# Reading the interface of a heme oxygenase minibinder

The surface this binder covers is mostly helical, with aromatic and aliphatic patches set among arginines and histidines. It belongs to the biliverdin-producing heme oxygenase of Aeromonas.

Target sequence: MSNNLEQFRQGLKKAHADLEMEPPFRAVSGHTVTMADVKNFLSILHRFYQAADNHIIHSPFAIDGLYQRRADLLAEDIKNIGGEPVFTGACDVAMPAIDSEAQWLGVVYTIEGSAAGGRYLLRHLRHQLQENLGACTSFFTTISASYETHWPKVIAAFNEKVNTDSDVEHAISAGVSVFDDLVLISKRLPV

Starting minibinder, 63 residues: MSRTAKTVEDAAFDYMFEHPLGAVDLWDLSDILAEAGERVTDDMSDEEIDRRVREFLDEYLAR

Modelled complex:
Amino acid sequence: MSNNLEQFRQGLKKAHADLEMEPPFRAVSGHTVTMADVKNFLSILHRFYQAADNHIIHSPFAIDGLYQRRADLLAEDIKNIGGEPVFTGACDVAMPAIDSEAQWLGVVYTIEGSAAGGRYLLRHLRHQLQENLGACTSFFTTISASYETHWPKVIAAFNEKVNTDSDVEHAISAGVSVFDDLVLISKRLPV
Amino acid sequence: MSRTAKTVEDAAFDYMFEHPLGAVDLWDLSDILAEAGERVTDDMSDEEIDRRVREFLDEYLAR
Repeated sequence: MSNNLEQFRQGLKKAHADLEMEPPFRAVSGHTVTMADVKNFLSILHRFYQAADNHIIHSPFAIDGLYQRRADLLAEDIKNIGGEPVFTGACDVAMPAIDSEAQWLGVVYTIEGSAAGGRYLLRHLRHQLQENLGACTSFFTTISASYETHWPKVIAAFNEKVNTDSDVEHAISAGVSVFDDLVLISKRLPV
Repeated sequence: MSRTAKTVEDAAFDYMFEHPLGAVDLWDLSDILAEAGERVTDDMSDEEIDRRVREFLDEYLAR
């Protein structure tokens, strides 16, 4: 791992830990996870990615092939679980600022870096929920399907483009904003 | 996915399942798998890859 990438990851640790402490994120990793917990988790992600997918893909700083759309996969899985919508109305959470390649890569690294973790979480959910998990796994399976070839490309782009202390600081700020947005959405979840 | 990459992932996931939840940070997992993959070669048996991945993860948890 390059020194810049290590500094970037270190700069994200607190924001990431704050997200992991949110009850919906703890619940899906737990031994007593329910389908309601899965629906809440997917719904938080969906609310973010409904706006974030286009924000990231249509950025003038976007690098082709490094980011995967998530919103439609999440919507499909939530629909297959069924029941009442968790959130209503439009998402009013501000998107991460992307005013440079460093910020774009900070966002994309933060999001795409979760792909292997998603594959492991799917294994955990299948173990805990068995048949009850059903057909609501297209998000987990699709995002992680090629992480072995995809993730090195993200790392290489980061190492090529994030070169100065200012680049690293900008990447950290953008990555922190991803976690902070998810925390904000999580706190709006009906209890 | 290559045979080597699959064996690395299987070893890491089995290791993680054997440990308390949260012992290995899931957000770090993509980078952990990449670093574990640097410790093995295609000419190693699956058993040898598994052993080296587990040794690496023992080191990771000790940090």

All structures and effects on binding here are computed predictions, not laboratory measurements. Mutations are always in the binder, and they carry forward only when their variant beats the running best.

## 1. F17E/W27Y

Problem: Binder Phe17, in helix 1, touches target His127. Binder Trp27, in helix 2, lies against target Arg9, Leu12, His16, Thr110, Ser114 and Phe179. Does F17E/W27Y compromise binding relative to the start?

Solution: No, it is a predicted improvement and becomes the running best. Glu17 hydrogen-bonds to target Tyr120 and His124, while Tyr27 occupies much the same pocket and adds a backbone hydrogen bond with target Arg9. Binder Glu9 loses its bond to target Tyr147. The new polar contacts may explain the gain, but neither mutation is isolated.

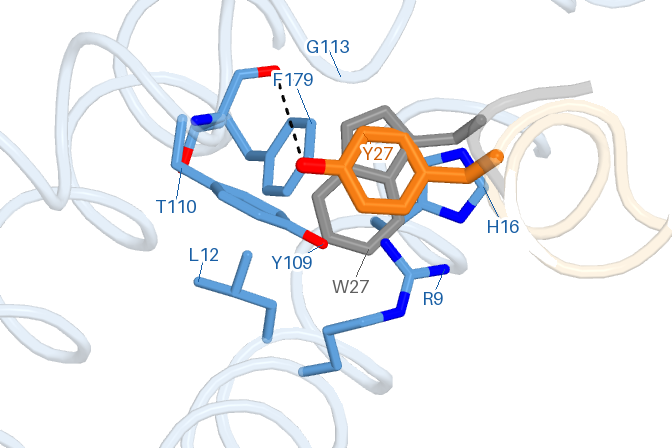
W27Y beside target Leu12, His16 and Phe179, with the old side chain gray, the new orange and target residues blue. Only one of the repeated predictions is pictured each time, with dashes for its possible hydrogen bonds; the text follows the consensus of the predictions, so the two can differ.

## 2. S30P

Problem: Binder Ser30, in helix 2, hydrogen-bonds to target Trp151. Which direction does affinity move with S30P?

Solution: Nowhere much; predicted affinity stays put, as does the running best. Pro30 meets target Tyr147 instead, and that nonpolar contact may offset the lost bond.

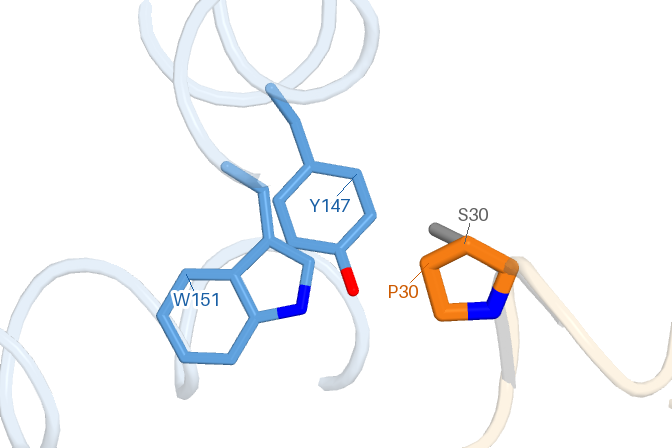
S30P near target Tyr147 and Trp151, with the old binder laid onto the new pose.

## 3. F13Y/E17N/D28E

Problem: Binder Phe13, in helix 1, rests against target Arg119, Tyr120 and Arg123. Binder Glu17 bonds to target Tyr120 and His124, and binder Asp28 pairs with target Arg9. Would F13Y/E17N/D28E be a step backward?

Solution: Yes, predicted binding worsens greatly. The binder cannot be placed reliably, so no contacts reveal which of these modest-looking changes matters.

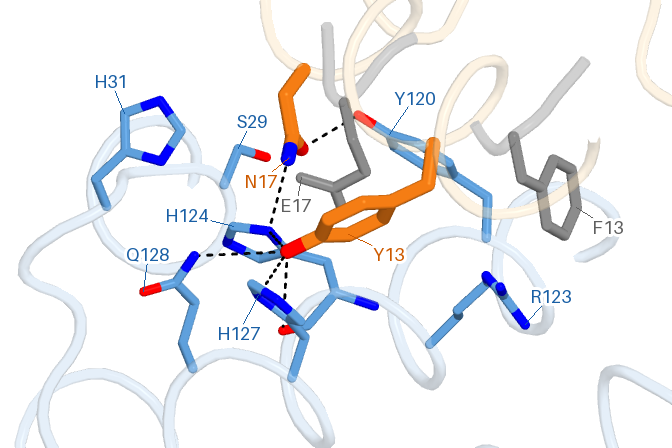
F13Y and E17N near target Tyr120, Arg123 and His124.

## 4. M16F/L33F

Problem: Binder Met16, in helix 1, leans on target Tyr120, and binder Leu33, in helix 2, grazes target Tyr147. Is the M16F/L33F variant an improvement?

Solution: No, it is a predicted step backward. Each phenylalanine meets the same tyrosine as before, but target Tyr120 loses its hydrogen bond with binder Glu17 and its contact with binder Leu26. Added bulk may disturb these neighbours.

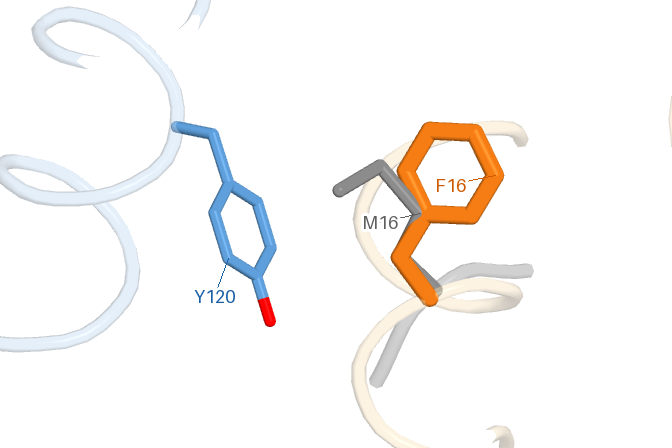
M16F beside target Tyr120.

## 5. Y27E

Problem: Binder Tyr27 nestles among target Arg9, Leu12, His16, Gly113 and Phe179. Does Y27E compromise binding?

Solution: Yes, modelled binding suffers. Glu27 retains only target His16, probably because a carboxylate cannot replace a ring against nonpolar pocket walls.

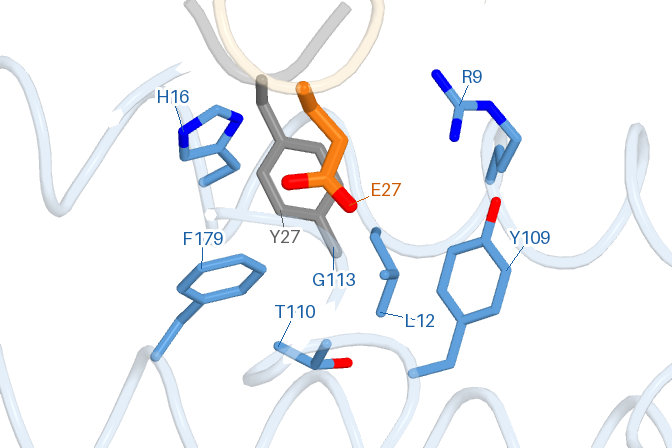
Y27E among target Arg9, Leu12, His16 and Phe179.

## 6. E9W

Problem: Binder Glu9, in helix 1, forms a salt bridge with target Arg119. Which way does affinity move with E9W?

Solution: Downward, in the prediction. Trp9 reaches target Ala116, Arg119 and Tyr147, yet this broader contact apparently fails to repay the lost charge pair.

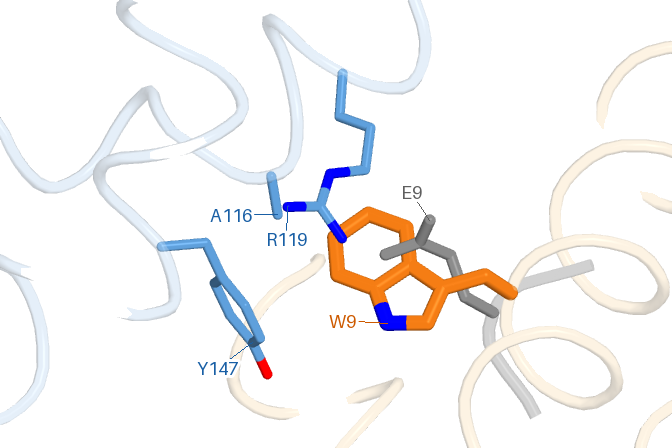
E9W near target Ala116, Arg119 and Tyr147.

## 7. F13E/L29R

Problem: Binder Phe13 covers target Arg119, Tyr120 and Arg123, while binder Leu29, in helix 2, touches target Ala116. Would F13E/L29R set this binder back?

Solution: Yes, predicted binding is far worse, and no trustworthy arrangement emerges. Both mutations put charge where nonpolar packing was, so either could be responsible.

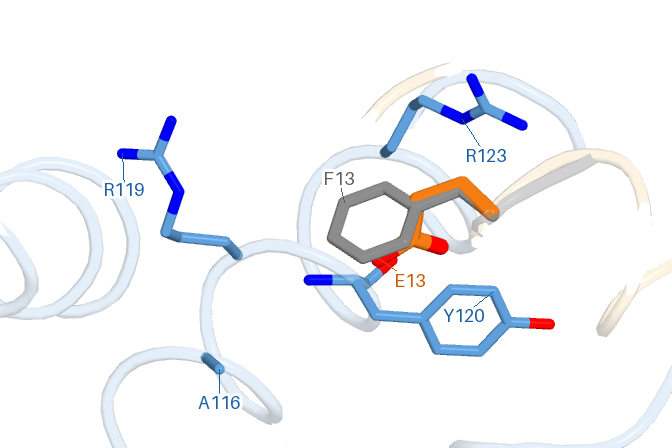
F13E near target Arg119, Tyr120 and Arg123, with the variant laid onto the earlier pose.

## 8. D14A/D31G/L33S

Problem: Binder Asp14, in helix 1, pairs with target Arg123, and binder Asp31, in helix 2, with target Arg9. Binder Leu33 brushes target Tyr147. Does D14A/D31G/L33S improve on the running best?

Solution: No, it is a large predicted step backward, leaving the binder's position uncertain. Removing the acids plausibly costs their salt bridges, and glycine may also loosen the helix.

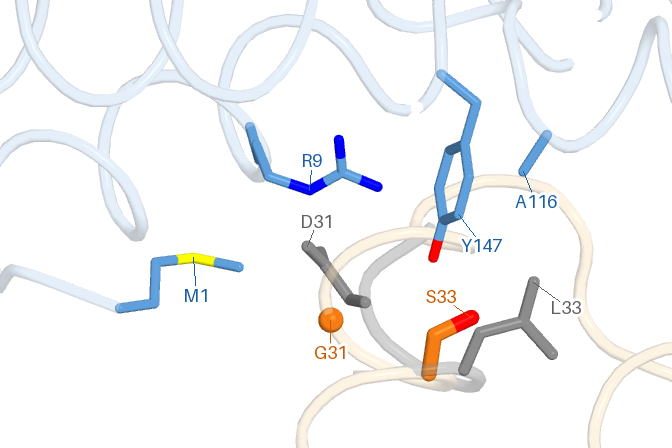
D31G and L33S near target Arg9 and Tyr147, with the variant laid onto the earlier pose.

## 9. M16Q/L26K/Y27F

Problem: Binder Met16 and Leu26, from helices 1 and 2, both touch target Tyr120, and binder Tyr27 fills its pocket. Does M16Q/L26K/Y27F compromise binding?

Solution: Yes, severely in the prediction, which settles on no dependable complex. Polar groups may spoil the packing around target Tyr120, but the effect of losing the Tyr27 hydroxyl cannot be separated out.

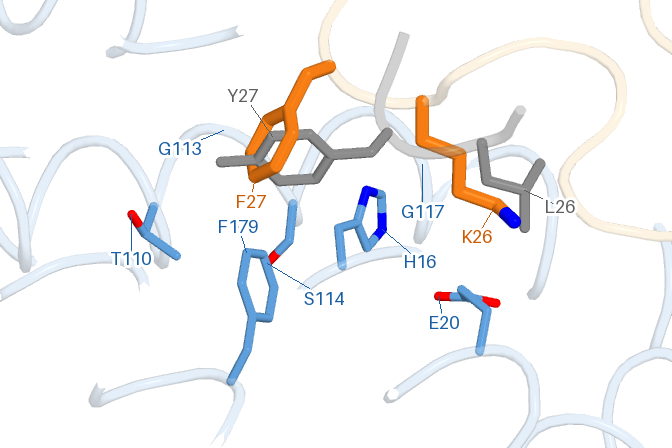
Y27F and L26K near target His16, Glu20, Gly117 and Phe179.

## 10. S30P/D31E

Problem: Binder Ser30 bonds to target Trp151, and binder Asp31 pairs with target Arg9. Where does affinity go with S30P/D31E?

Solution: Predicted affinity stays about level, so neither mutation is kept. Pro30 contacts target Ala116, Tyr147 and Trp151, and Glu31 preserves the salt bridge, suggesting that either acid can reach its partner.

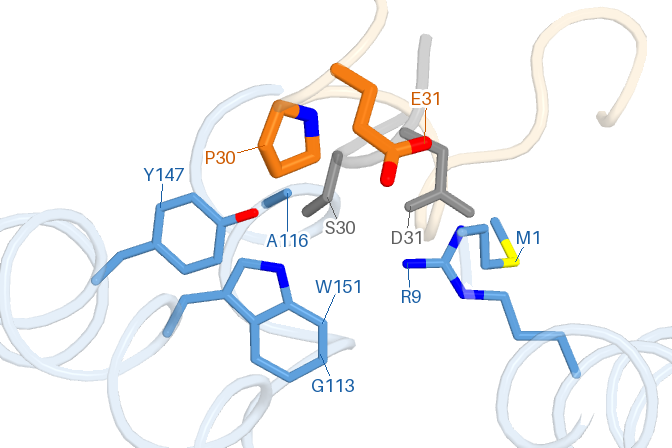
S30P/D31E near target Arg9, Tyr147 and Trp151.

## 11. D10R/E17L

Problem: Binder Asp10, in helix 1, forms a salt bridge with target Arg123, and binder Glu17 bonds to target Tyr120 and His124. Would D10R/E17L be a step backward?

Solution: Yes, expected binding falls sharply, with no reliable docking. Arg10 might repel target Arg123, and leucine offers no side-chain hydrogen bonds; both could contribute.

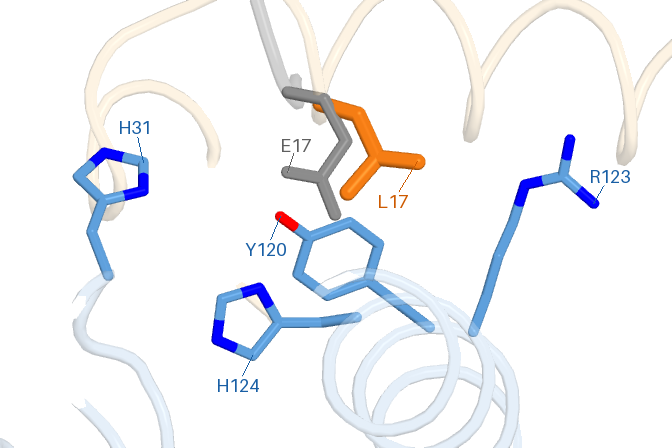
E17L near target Tyr120, Arg123 and His124.

## 12. F13D

Problem: Binder Phe13 lies across target Arg119, Tyr120 and Arg123. Is the F13D variant an improvement?

Solution: No, predicted binding is far poorer, and the binder finds no convincing seat. Although an acid beside arginines sounds attractive, this spot seems to need a ring against the tyrosine and the arginines' hydrocarbon stems.

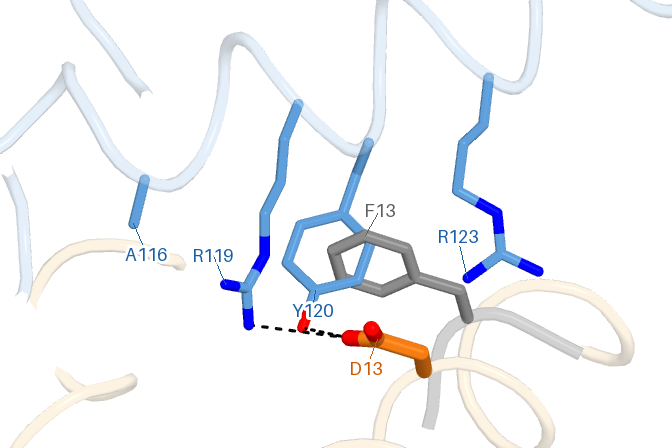
F13D beside target Arg119, Tyr120 and Arg123.

## 13. L21P

Problem: Binder Leu21, in the loop between helices 1 and 2, touches target Ser29. Does L21P compromise binding?

Solution: No, computed binding improves, and this becomes the running best. Pro21 keeps that contact, while binder Leu26 gains one with target Leu121. Proline restricts the backbone and may hold the loop in a favorable shape.

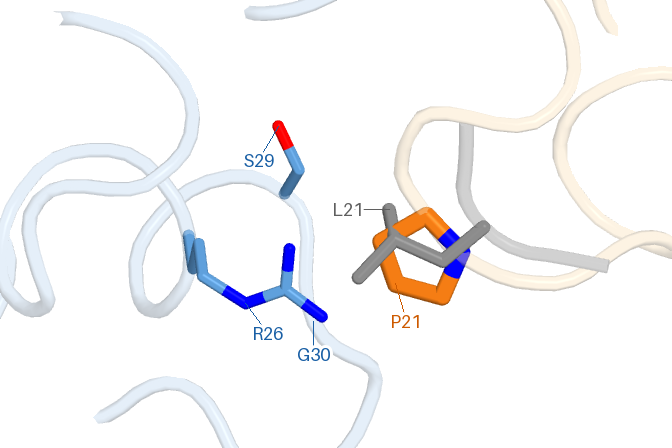
L21P near target Arg26, Ser29 and Gly30.

## 14. D10E/E17W

Problem: Binder Asp10 pairs with target Arg123. Binder Glu17 now touches target Tyr120, bonds to His124 and shares a backbone hydrogen bond with His31. Which direction does affinity move with D10E/E17W?

Solution: Steeply downward, as modelled. Trp17 contacts target His31, His124, His127 and Gln128 without those bonds, Glu10 only skims target Arg123, and binder Pro21 leaves target Ser29. The large ring may displace the loop while polar pairings are lost.

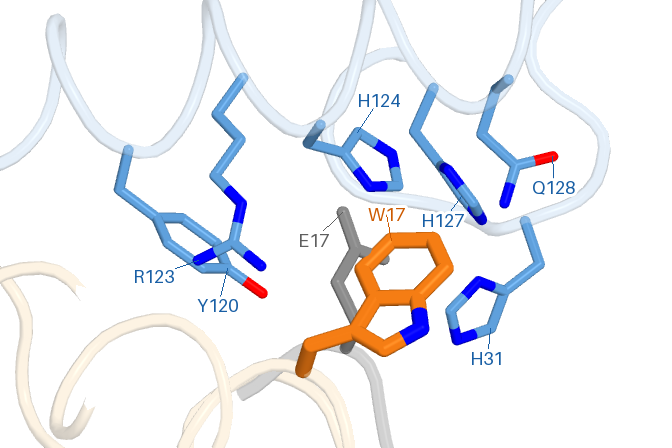
E17W among target His31, His124, His127 and Gln128.

## 15. M16A

Problem: Binder Met16 rests on target Tyr120. Would M16A be a step backward?

Solution: Yes, predicted binding worsens. Ala16 still touches the tyrosine, as binder Leu29 now does, while binder Leu26 loses target Gly117. Thinner packing is possible, but the contacts give no clear explanation.

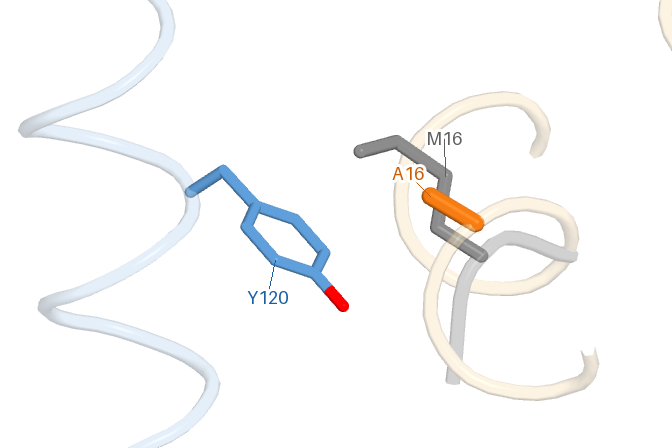
M16A beside target Tyr120.

## 16. Y27D

Problem: Binder Tyr27 fills the pocket by target Leu12, His16 and Phe179, and now hydrogen-bonds to the backbone of target Tyr109 and Thr110. Is Y27D an improvement?

Solution: No, it is a major predicted setback. Asp27 holds only target His16, and binder Leu26 loses target Tyr120 and Leu121. Like glutamate, aspartate probably leaves the pocket unfilled.

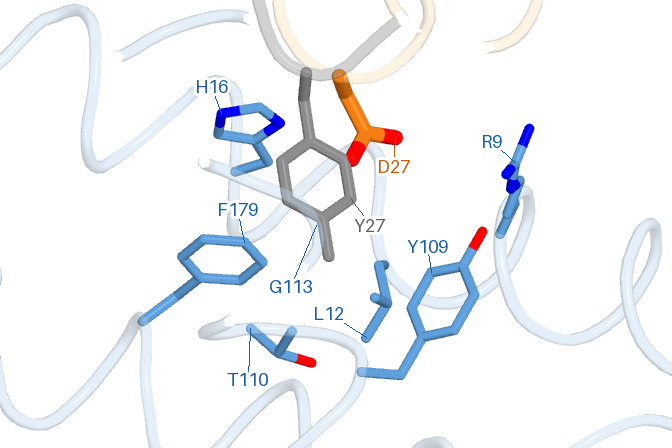
Y27D among target His16, Tyr109, Thr110 and Phe179.

## 17. D14E

Problem: Binder Asp14 forms a salt bridge with target Arg123. Does D14E compromise binding?

Solution: Yes, predicted binding weakens. The bridge survives, binder Pro21 gains target Gly30, and binder Ser30 loses target Tyr147. These shifts hardly explain the result, though a longer, more flexible acid may cost more to hold in place.

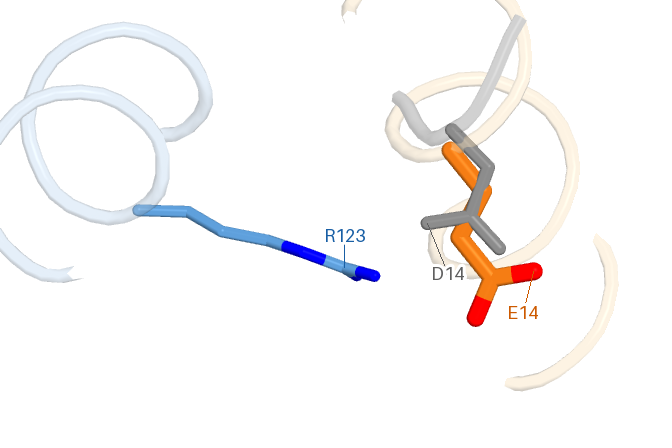
D14E beside target Arg123.

## 18. M16A/D31E/Y60W

Problem: Binder Met16 touches target Tyr120, and binder Asp31 pairs with target Arg9. Binder Tyr60, in helix 3, has no lasting contact with the target. Which way does affinity move with M16A/D31E/Y60W?

Solution: Upward, in the prediction, so all three are kept. Ala16 still meets target Tyr120, Glu31 keeps its bridge and adds packing against target Met1 and Arg9, and Trp60 finds no steady partner on the target. Binder Glu17 gains a salt bridge to target Arg123 and hydrogen bonds with Tyr120 and His127. No single mutation earns the credit: M16A alone is unfavorable, D31E is neutral alongside S30P, and Y60W is never tested alone.

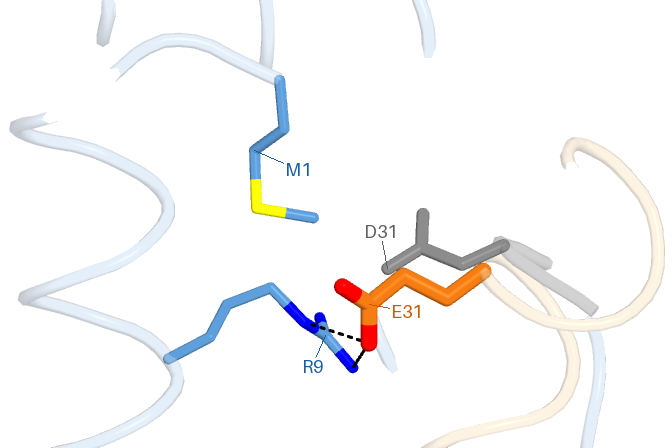
D31E beside target Met1 and Arg9.

## What this target wants

The best design overall is variant 18, which carries M16A/F17E/L21P/W27Y/D31E/Y60W. It is predicted to bind far better than the start, with a confidently modelled interface.

Final sequence: MSRTAKTVEDAAFDYAEEHPPGAVDLYDLSEILAEAGERVTDDMSDEEIDRRVREFLDEWLAR

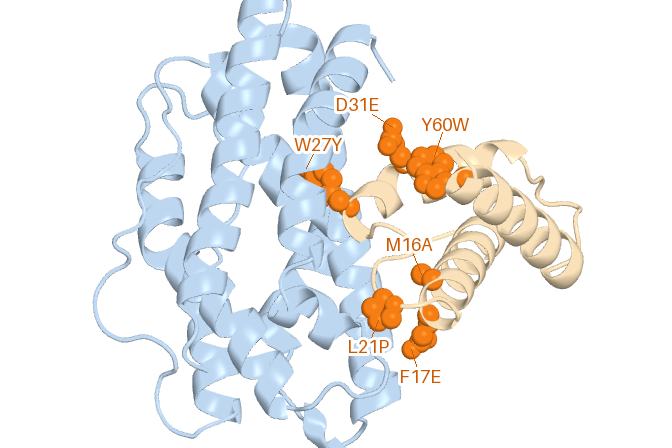
The final complex, with the target pale blue, the binder pale orange and side chains that differ from the start as orange spheres.

The predictions favor aromatic anchors at binder positions 13 and 27: phenylalanine across target Arg119, Tyr120 and Arg123, and tyrosine in the pocket lined by target Leu12, His16 and Phe179. Binder leucines 26, 29 and 33 supply the surrounding nonpolar contact, and proline suits loop position 21.

Around that core, they favor acids facing the target's arginines: binder Glu9 toward Arg119, binder Asp10 and Asp14 toward Arg123, and binder Asp28 and Glu31 toward Arg9. Binder Glu17 adds hydrogen bonds around target His124. Binder position 30 tolerates serine or proline, while alanine at 16 fares well only alongside other changes.

The predictions disfavor acids in place of either anchor, lengthening Asp14, and trading a salt bridge for bulk at position 9. Variants that put charge into the leucine patch or replace Glu17 also fare badly, although those changes always come with others.